Researcher: The target is an MPN domain-containing protein from Sphingomonas.

Its sequence is: MQHQRAELPARITGSAEAESFFTSCFSDCDPTVENLFVAHLDSQARCLHLSRHIGDACSTDFPLRTIVATAASLGTAGLVLAHNHPSGDSRPSLSDFRATKKLCAVAEALDCFVLDHLVFGGGQCSSMRQLGVI

The starting design, an 82-residue minibinder, is: MKKIEELEEFLEFLKKLDDEEFEEYIEEIFEDVLELAKSINDKEVKRRLIALLWELSSMASEAGDEEIREKFYELLEEVLEK

A model of the two together, with the target as the first chain:
């Protein structure tokens, strides 16, 4: 978490706001590398913390332990995830789906809800929530 | 009082509408969701209702209806705190 970020400008109350927020995050990233961003939201949908994870973030073992530990520490009410596919394919893979479902199950035990997971590719964005896969 | 399954079906119907048609139904679904939110006693229903509210807030934002988006936001906040 960045020091003294008392106010984050992003209120994330839906997938459109999430897409806008994460588009800004990815604009500074190497598009040939997979990145996973995890936004931790309070009950007012304000971003408390943004984490970035580089590499094979779409595997079934993506940083579940770190996400959960951070959520417990912050009292996170909602999680919004986003990652990119360097291939340009914005469709979630089976691995993406399974990792996200696992996070949903674990987060529920902390009274923390995974609101959405966005997949970016080729200037396009998919929402797992809108697709009905989570 | 409508059950979560009925509201999820209603959402799927709303997704097929244009913005003007969506606006005609939005107050109805808001009142149904509000009523269900007051009676939550099941963790699974809570989870599904949060997902529903996220999608409705997204649709209201896409329709450019700031007032309705704020209503769904306030209700999402209440459900998240329960």
């Amino acid at each position: 978490m960045q020091h003294q970020r008392a106010e984050l400008p992003a209120r994330i109350t839906g997938s459109a706001e999430a897409e806008s927020f994460f588009t800004s995050c990815f604009s500074d990233c190497d598009p040939t590398v997979e990145n996973l961003f995890v936004a931790h939201l309070d009950s007012q949908a304000r971003c408390l913390h943004l984490s970035r994870h580089i590499g094979d973030a779409c595997s079934t073992d993506f940083p579940l332990r770190t996400i959960v530990a951070t959520a417990a520490s912050l009292g996170t009410a909602g999680l919004v995830l986003a990652h990119n596919h360097p291939s340009g394919d914005s469709r979630p893979s089976l691995s993406d789906f399974r990792a996200t479902k696992k996070l949903c199950a674990v987060a529920e035990a902390l009274d923390c809800f995974v609101l959405d997971h966005l997949v970016f590719g080729g200037g396009q964005c998919s929402s797992m929530r809108q697709l009905g896969v989570i | 009082m409508k059950k979560i399954e009925e509201l999820e079906e209603f959402l799927e119907f709303l997704k097929k509408l244009d913005d003007e048609e969506f606006e005609e139904y939005i107050e109805e679904i808001f009142e149904d969701v509000l009523e269900l939110a007051k009676s939550i006693n099941d963790k699974e229903v809570k989870r599904r209702l949060i997902a529903l509210l996220w999608e409705l807030s997204s649709m209201a934002s896409e329709a450019g209806d700031e007032e309705i988006r704020e209503k769904f936001y306030e209700l999402l906040e209440e459900v998240l705190e329960k």

What is the site like?

Modeller: It spans a hydrophobic patch around target F113 and L115, the T13–G14 loop leading into a helix at S15, and a polar flank with R11, S43 and Q44. Binder helices 3 and 4 lie across it. All structures and binding outcomes here are computed, not measured.

Researcher: Take each variant against its parent, the best design so far. What does W54Y do?

Modeller: It is predicted to bind worse. Binder W54, on helix 3, nestles among target I12 to S15, A18, V80 and L115, and hydrogen-bonds to D116. The variant cannot be placed reliably; tyrosine probably fills that hollow less well.

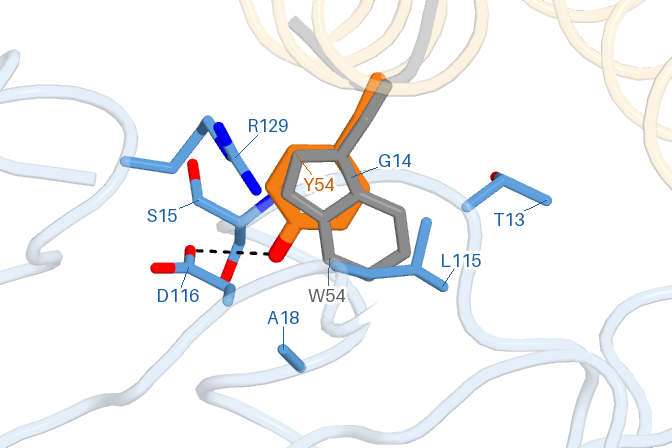
W54Y near target T13, L115 and D116, with the old side chain gray, the new one orange and target residues blue. Each close-up shows one of several predicted models, with close polar atoms joined by dashes; a bond that most other predictions lack is treated as absent in the text.

Researcher: And E70M, on helix 4?

Modeller: Predicted binding is worse, with no dependable pose. Binder E70 forms a salt bridge with target R11, which uncharged methionine cannot replace.

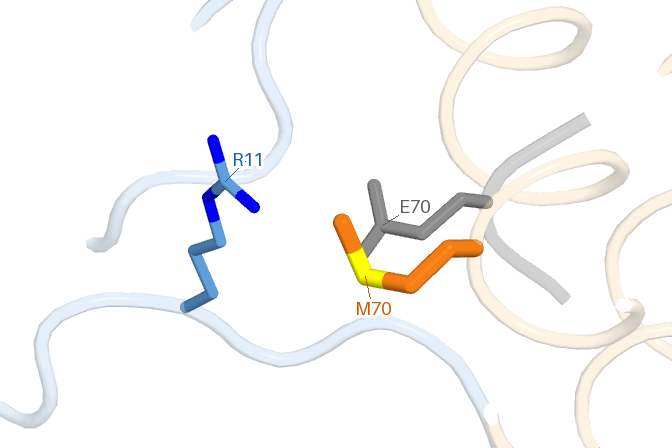
E70M beside target R11.

Researcher: What about S61K/E77D?

Modeller: The pair is predicted to bind worse. In the parent, S61 on helix 3 hydrogen-bonds to target E17, and E77 on helix 4 rests against target Q44. The variant's placement is uncertain, and this result alone cannot separate the mutations.

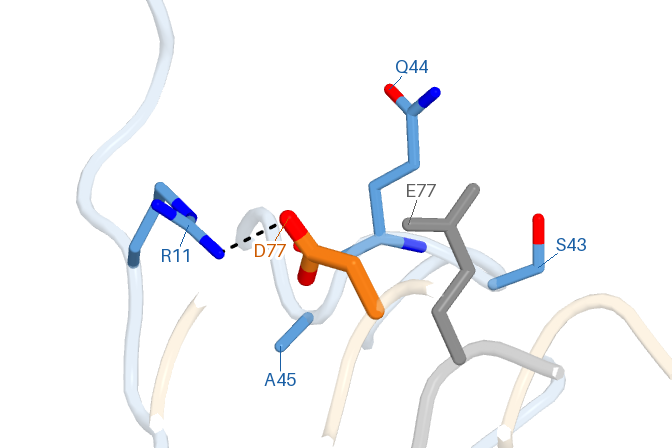
E77D with target R11, S43, Q44 and A45.

Researcher: And E77D alone?

Modeller: That too is predicted to bind worse, again without a reliable pose. Aspartate keeps the charge but is shorter, so reach toward target Q44 may matter.

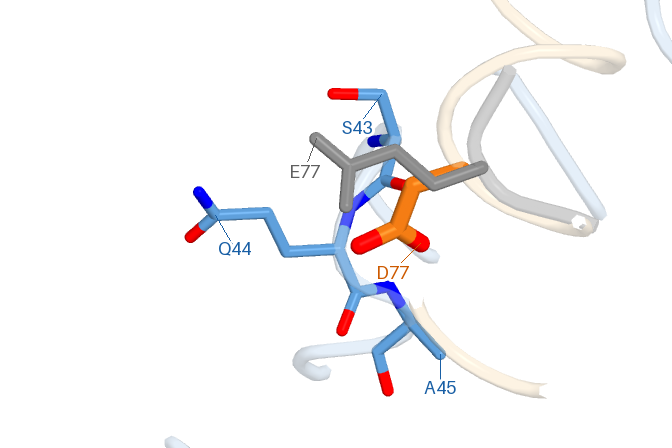
E77D beside target S43, Q44 and A45.

Researcher: How does S57I/S58D fare, on helix 3?

Modeller: It is predicted to bind far better and becomes the parent. Binder position 57 trades a hydrogen bond to the target T13 backbone for packing against that residue. D58 keeps serine's hydrogen bonds to target S15 and adds one to the A16 backbone. A carboxylate suits the exposed amides at the start of a helix, which plausibly helps, though neither mutation is isolated. Binder R69 also gains a hydrogen bond to the T13 backbone.

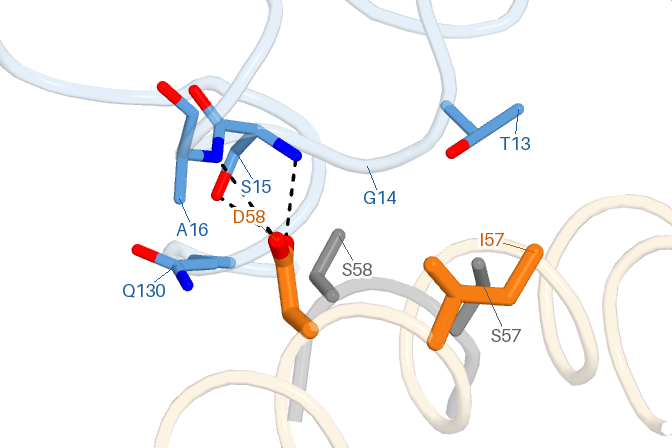
S57I/S58D against target T13, G14, S15 and A16.

Researcher: What happens with D58R/E70D?

Modeller: This variant is predicted to bind far worse, and has no trustworthy pose. Arginine is probably ill suited to the target S15 and A16 amides that binder D58 engages, while shortening binder E70 could strain its salt bridge with target R11.

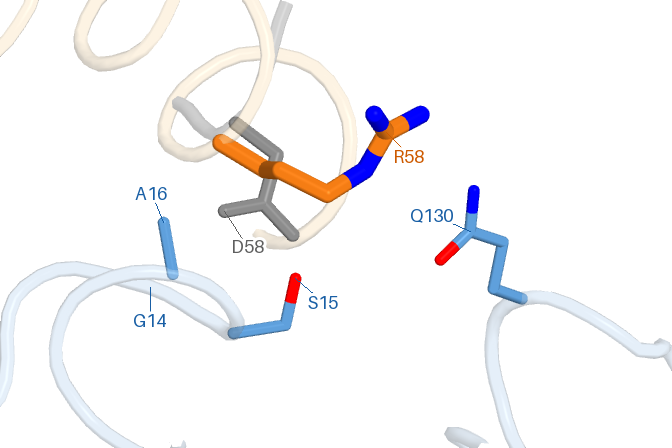
D58R near target G14, S15, A16 and Q130.

Researcher: And K46M/Y73D?

Modeller: The prediction is far worse binding. On helix 3, M46 loses lysine's contact with target F113. On helix 4, Y73 lies against target R11, T13 and Q44 and hydrogen-bonds to the Q44 backbone. D73 instead hydrogen-bonds to T13 and pairs with R11, while binder E70 loses its own bridge to R11. The new contacts apparently do not offset the losses, but either mutation could be responsible.

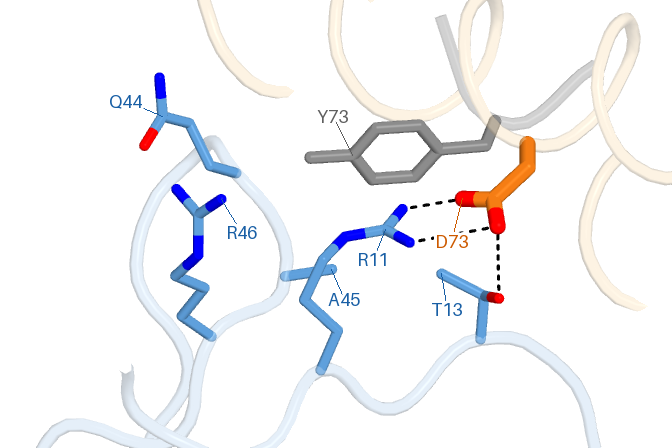
Y73D among target R11, T13 and Q44.

Researcher: What does E81S do, at the end of helix 4?

Modeller: It is predicted to bind better and is carried forward. Binder E81 leans on target S43, whereas serine only grazes it. The contacts do not explain the gain.

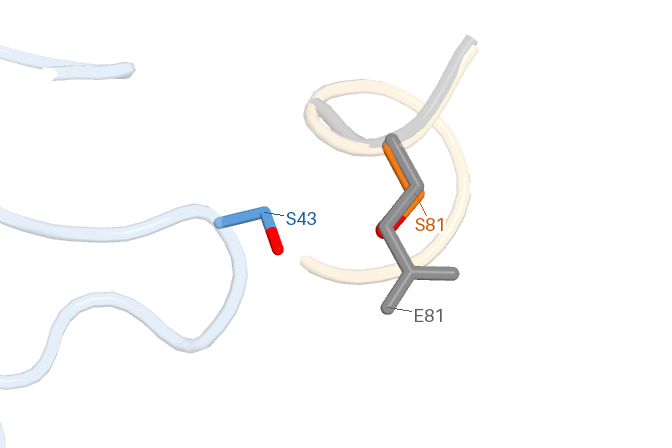
E81S beside target S43.

Researcher: How about K46Y/I57V?

Modeller: Together they are predicted to bind far worse. The parent's K46 touches target F113 and its I57 covers target T13, but the variant cannot be positioned with confidence. Valine may cover T13 less well, or tyrosine may fit poorly beside F113.

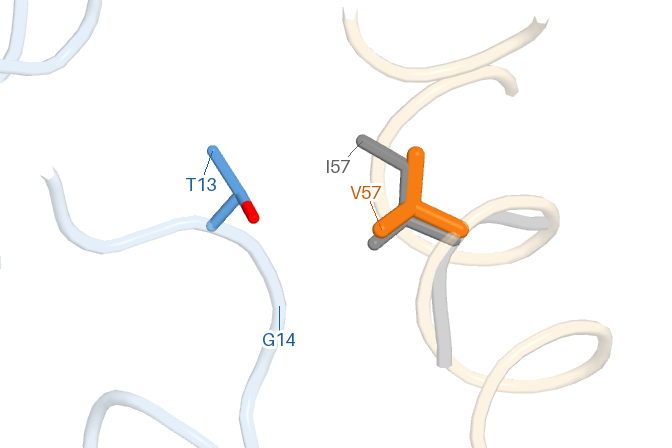
I57V near target T13 and G14, with the variant overlaid on the parent's pose.

Researcher: And W54N/Y73E?

Modeller: Binding is predicted to be far worse, with no clear pose. Both mutations remove aromatic rings, one from the hollow by target L115 and one from beside target R11 and T13. Asparagine seems too small for that hollow, in keeping with W54Y, but its share is unknown.

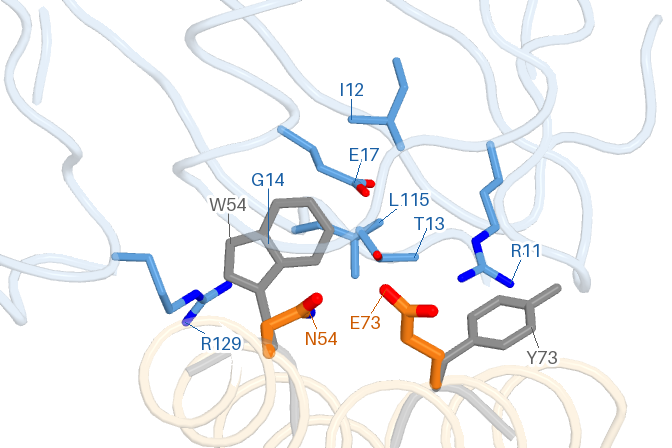
W54N/Y73E overlaid on the parent's pose, near target R11, T13, G14 and L115.

Researcher: What comes of R47F/R69E?

Modeller: It is predicted to bind far worse, and the binder shifts. On helix 3, F47 reaches target A77 and L115 as well as F113, but loses arginine's salt bridge to target E108. On helix 4, R69 hydrogen-bonds to target T13 and pairs with E17, whereas E69 holds no lasting contact, perhaps because E17 repels it. Binder K43 also loses its bridge to target D111, and binder K46 and I50 leave F113.

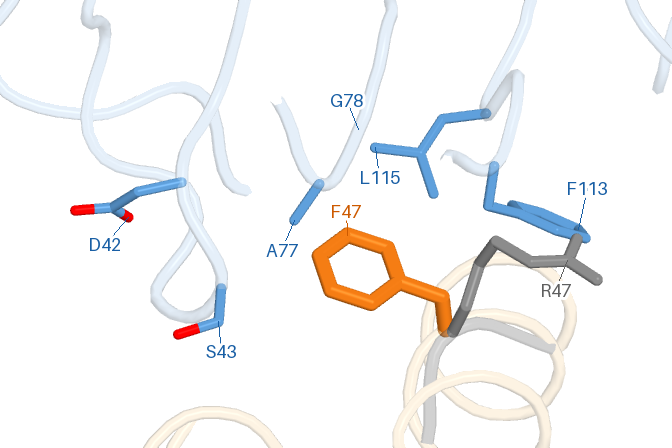
R47F near target A77, F113 and L115, with the parent overlaid on the variant's pose.

Researcher: And D58H/R69K?

Modeller: Far worse binding is predicted here too. Binder H58 keeps the hydrogen bond to target A16 but loses those to S15. Binder K69 retains the salt bridge with target E17 but not the hydrogen bonds to T13. This thinner polar network is a likely cause.

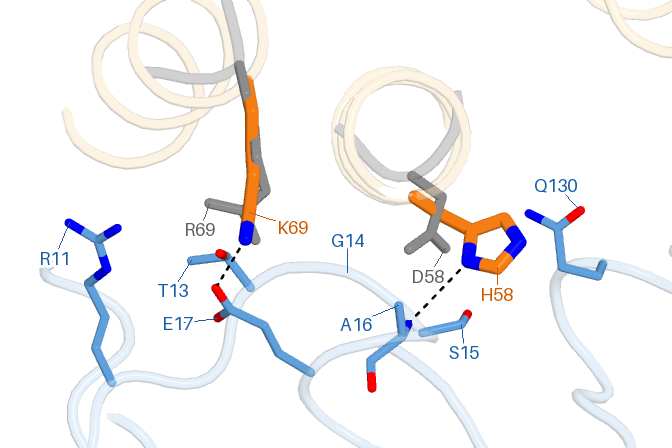
D58H/R69K with target T13, S15, A16 and E17.

Researcher: What about K46A?

Modeller: It is predicted to bind about as well, so the parent stays. Alanine gives up the contact with target F113, while binder A51 picks one up. The lysine thus seems dispensable, which casts suspicion on Y73D and I57V in the earlier pairs, although methionine or tyrosine at 46 could carry costs of their own.

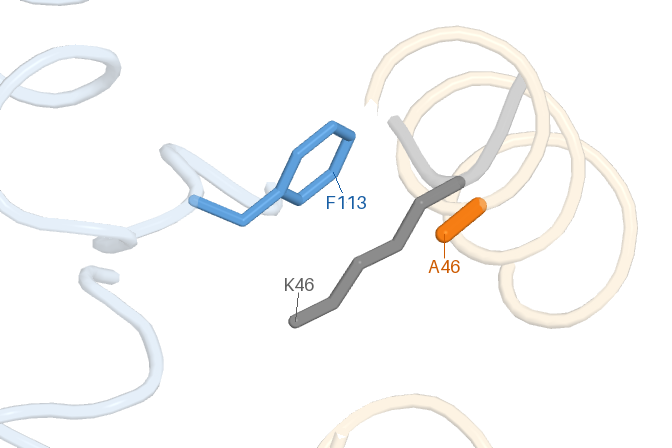
K46A beside target F113.

Researcher: And A51G, in helix 3?

Modeller: This variant is predicted to bind better and becomes the parent. Alanine sits against target R129, which glycine scarcely reaches. Meanwhile binder K43 gains contact with target F113 and a hydrogen bond to the E108 backbone. Removing the methyl may let the helix settle differently, but the local contact offers no clear explanation.

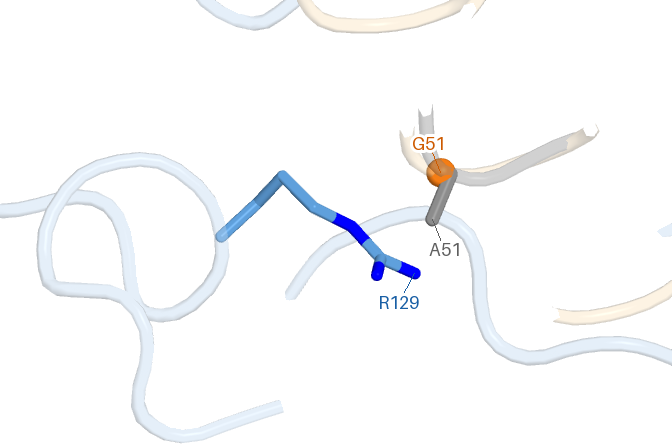
A51G beside target R129.

Researcher: How does I50L/Y73E do?

Modeller: It is predicted to bind better, and both mutations are kept. On helix 3, L50 touches target L115 as well as isoleucine's partner, F113. Binder E73 gives up tyrosine's contacts with target Q44 but forms a salt bridge with R11 and a hydrogen bond to T13, despite lying near the like-charged E17. Binder E77 also pairs with R11, and binder L76 and L80 reach target T13 and A77, respectively. Either mutation could drive the gain. D73 makes similar contacts in a variant predicted to bind far worse, so an acid here is no guarantee.

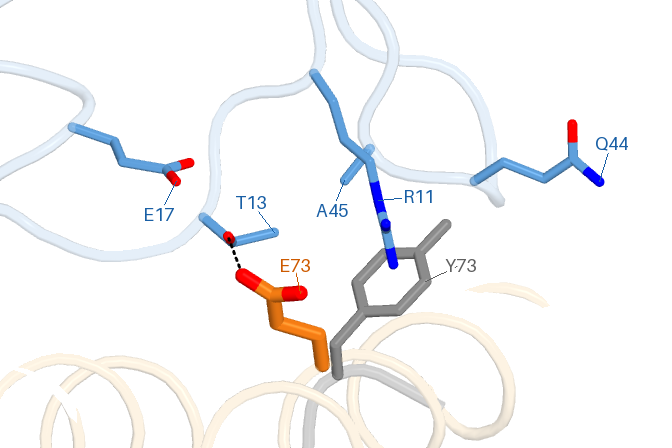
Y73E among target R11, T13, E17 and Q44.

Researcher: And L50E?

Modeller: That mutation is predicted to make binding far worse, leaving no credible pose. It would put a charge where leucine meets target F113 and L115, and shedding water there is probably costly.

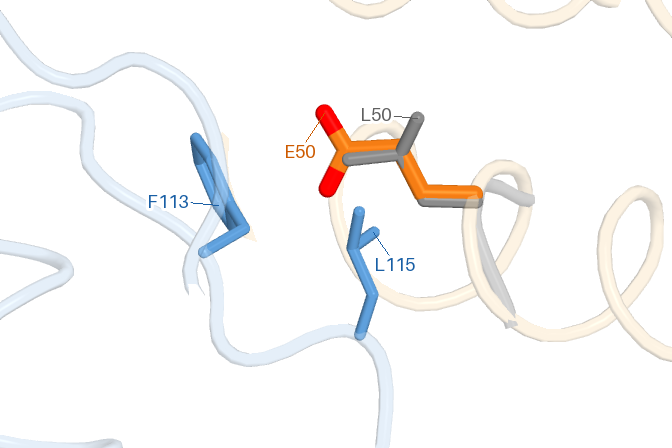
L50E by target F113 and L115, with the variant overlaid on the parent's pose.

Researcher: Which design is best overall?

Modeller: The one carrying I50L/A51G/S57I/S58D/Y73E/E81S. It is predicted to bind far better than the start, with a confidently modelled interface.

Its sequence is: MKKIEELEEFLEFLKKLDDEEFEEYIEEIFEDVLELAKSINDKEVKRRLLGLLWELIDMASEAGDEEIREKFEELLEEVLSK

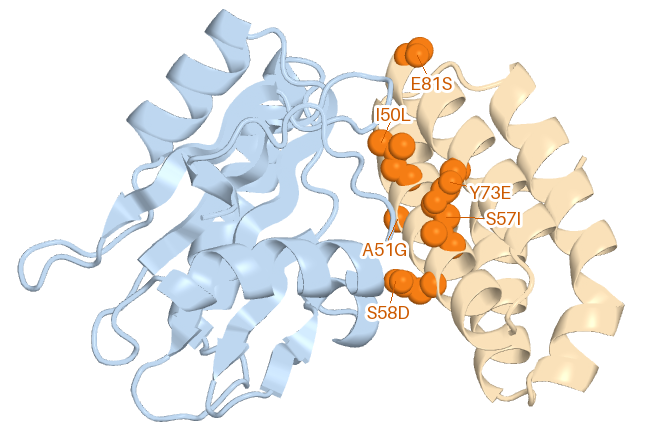
The final complex, with the target pale blue, the binder pale orange and side chains that differ from the start as orange spheres.

Researcher: So what does this target want from a binder?

Modeller: On binder helix 3, the predictions favor tryptophan at 54, filling the hollow and hydrogen-bonding to target D116, and a hydrophobic residue such as leucine at 50, against target F113 and L115. The largest gain comes from isoleucine at 57, over target T13, together with aspartate at 58, at the start of the target's S15 helix.

Around that core they favor complementary charges: binder K43 and R47 facing target D111 and E108, binder R69 facing target E17, and glutamates at binder 73 and 77 facing target R11. Much of that rests on contacts and paired mutations. Small residues suit binder 51 and 81, and 46 tolerates alanine.

They argue against shrinking binder W54, putting an acid at 50 or shortening E77, and against removing E70 while it pairs with target R11. Less directly, they disfavor arginine or histidine at binder 58 and an acid at 69.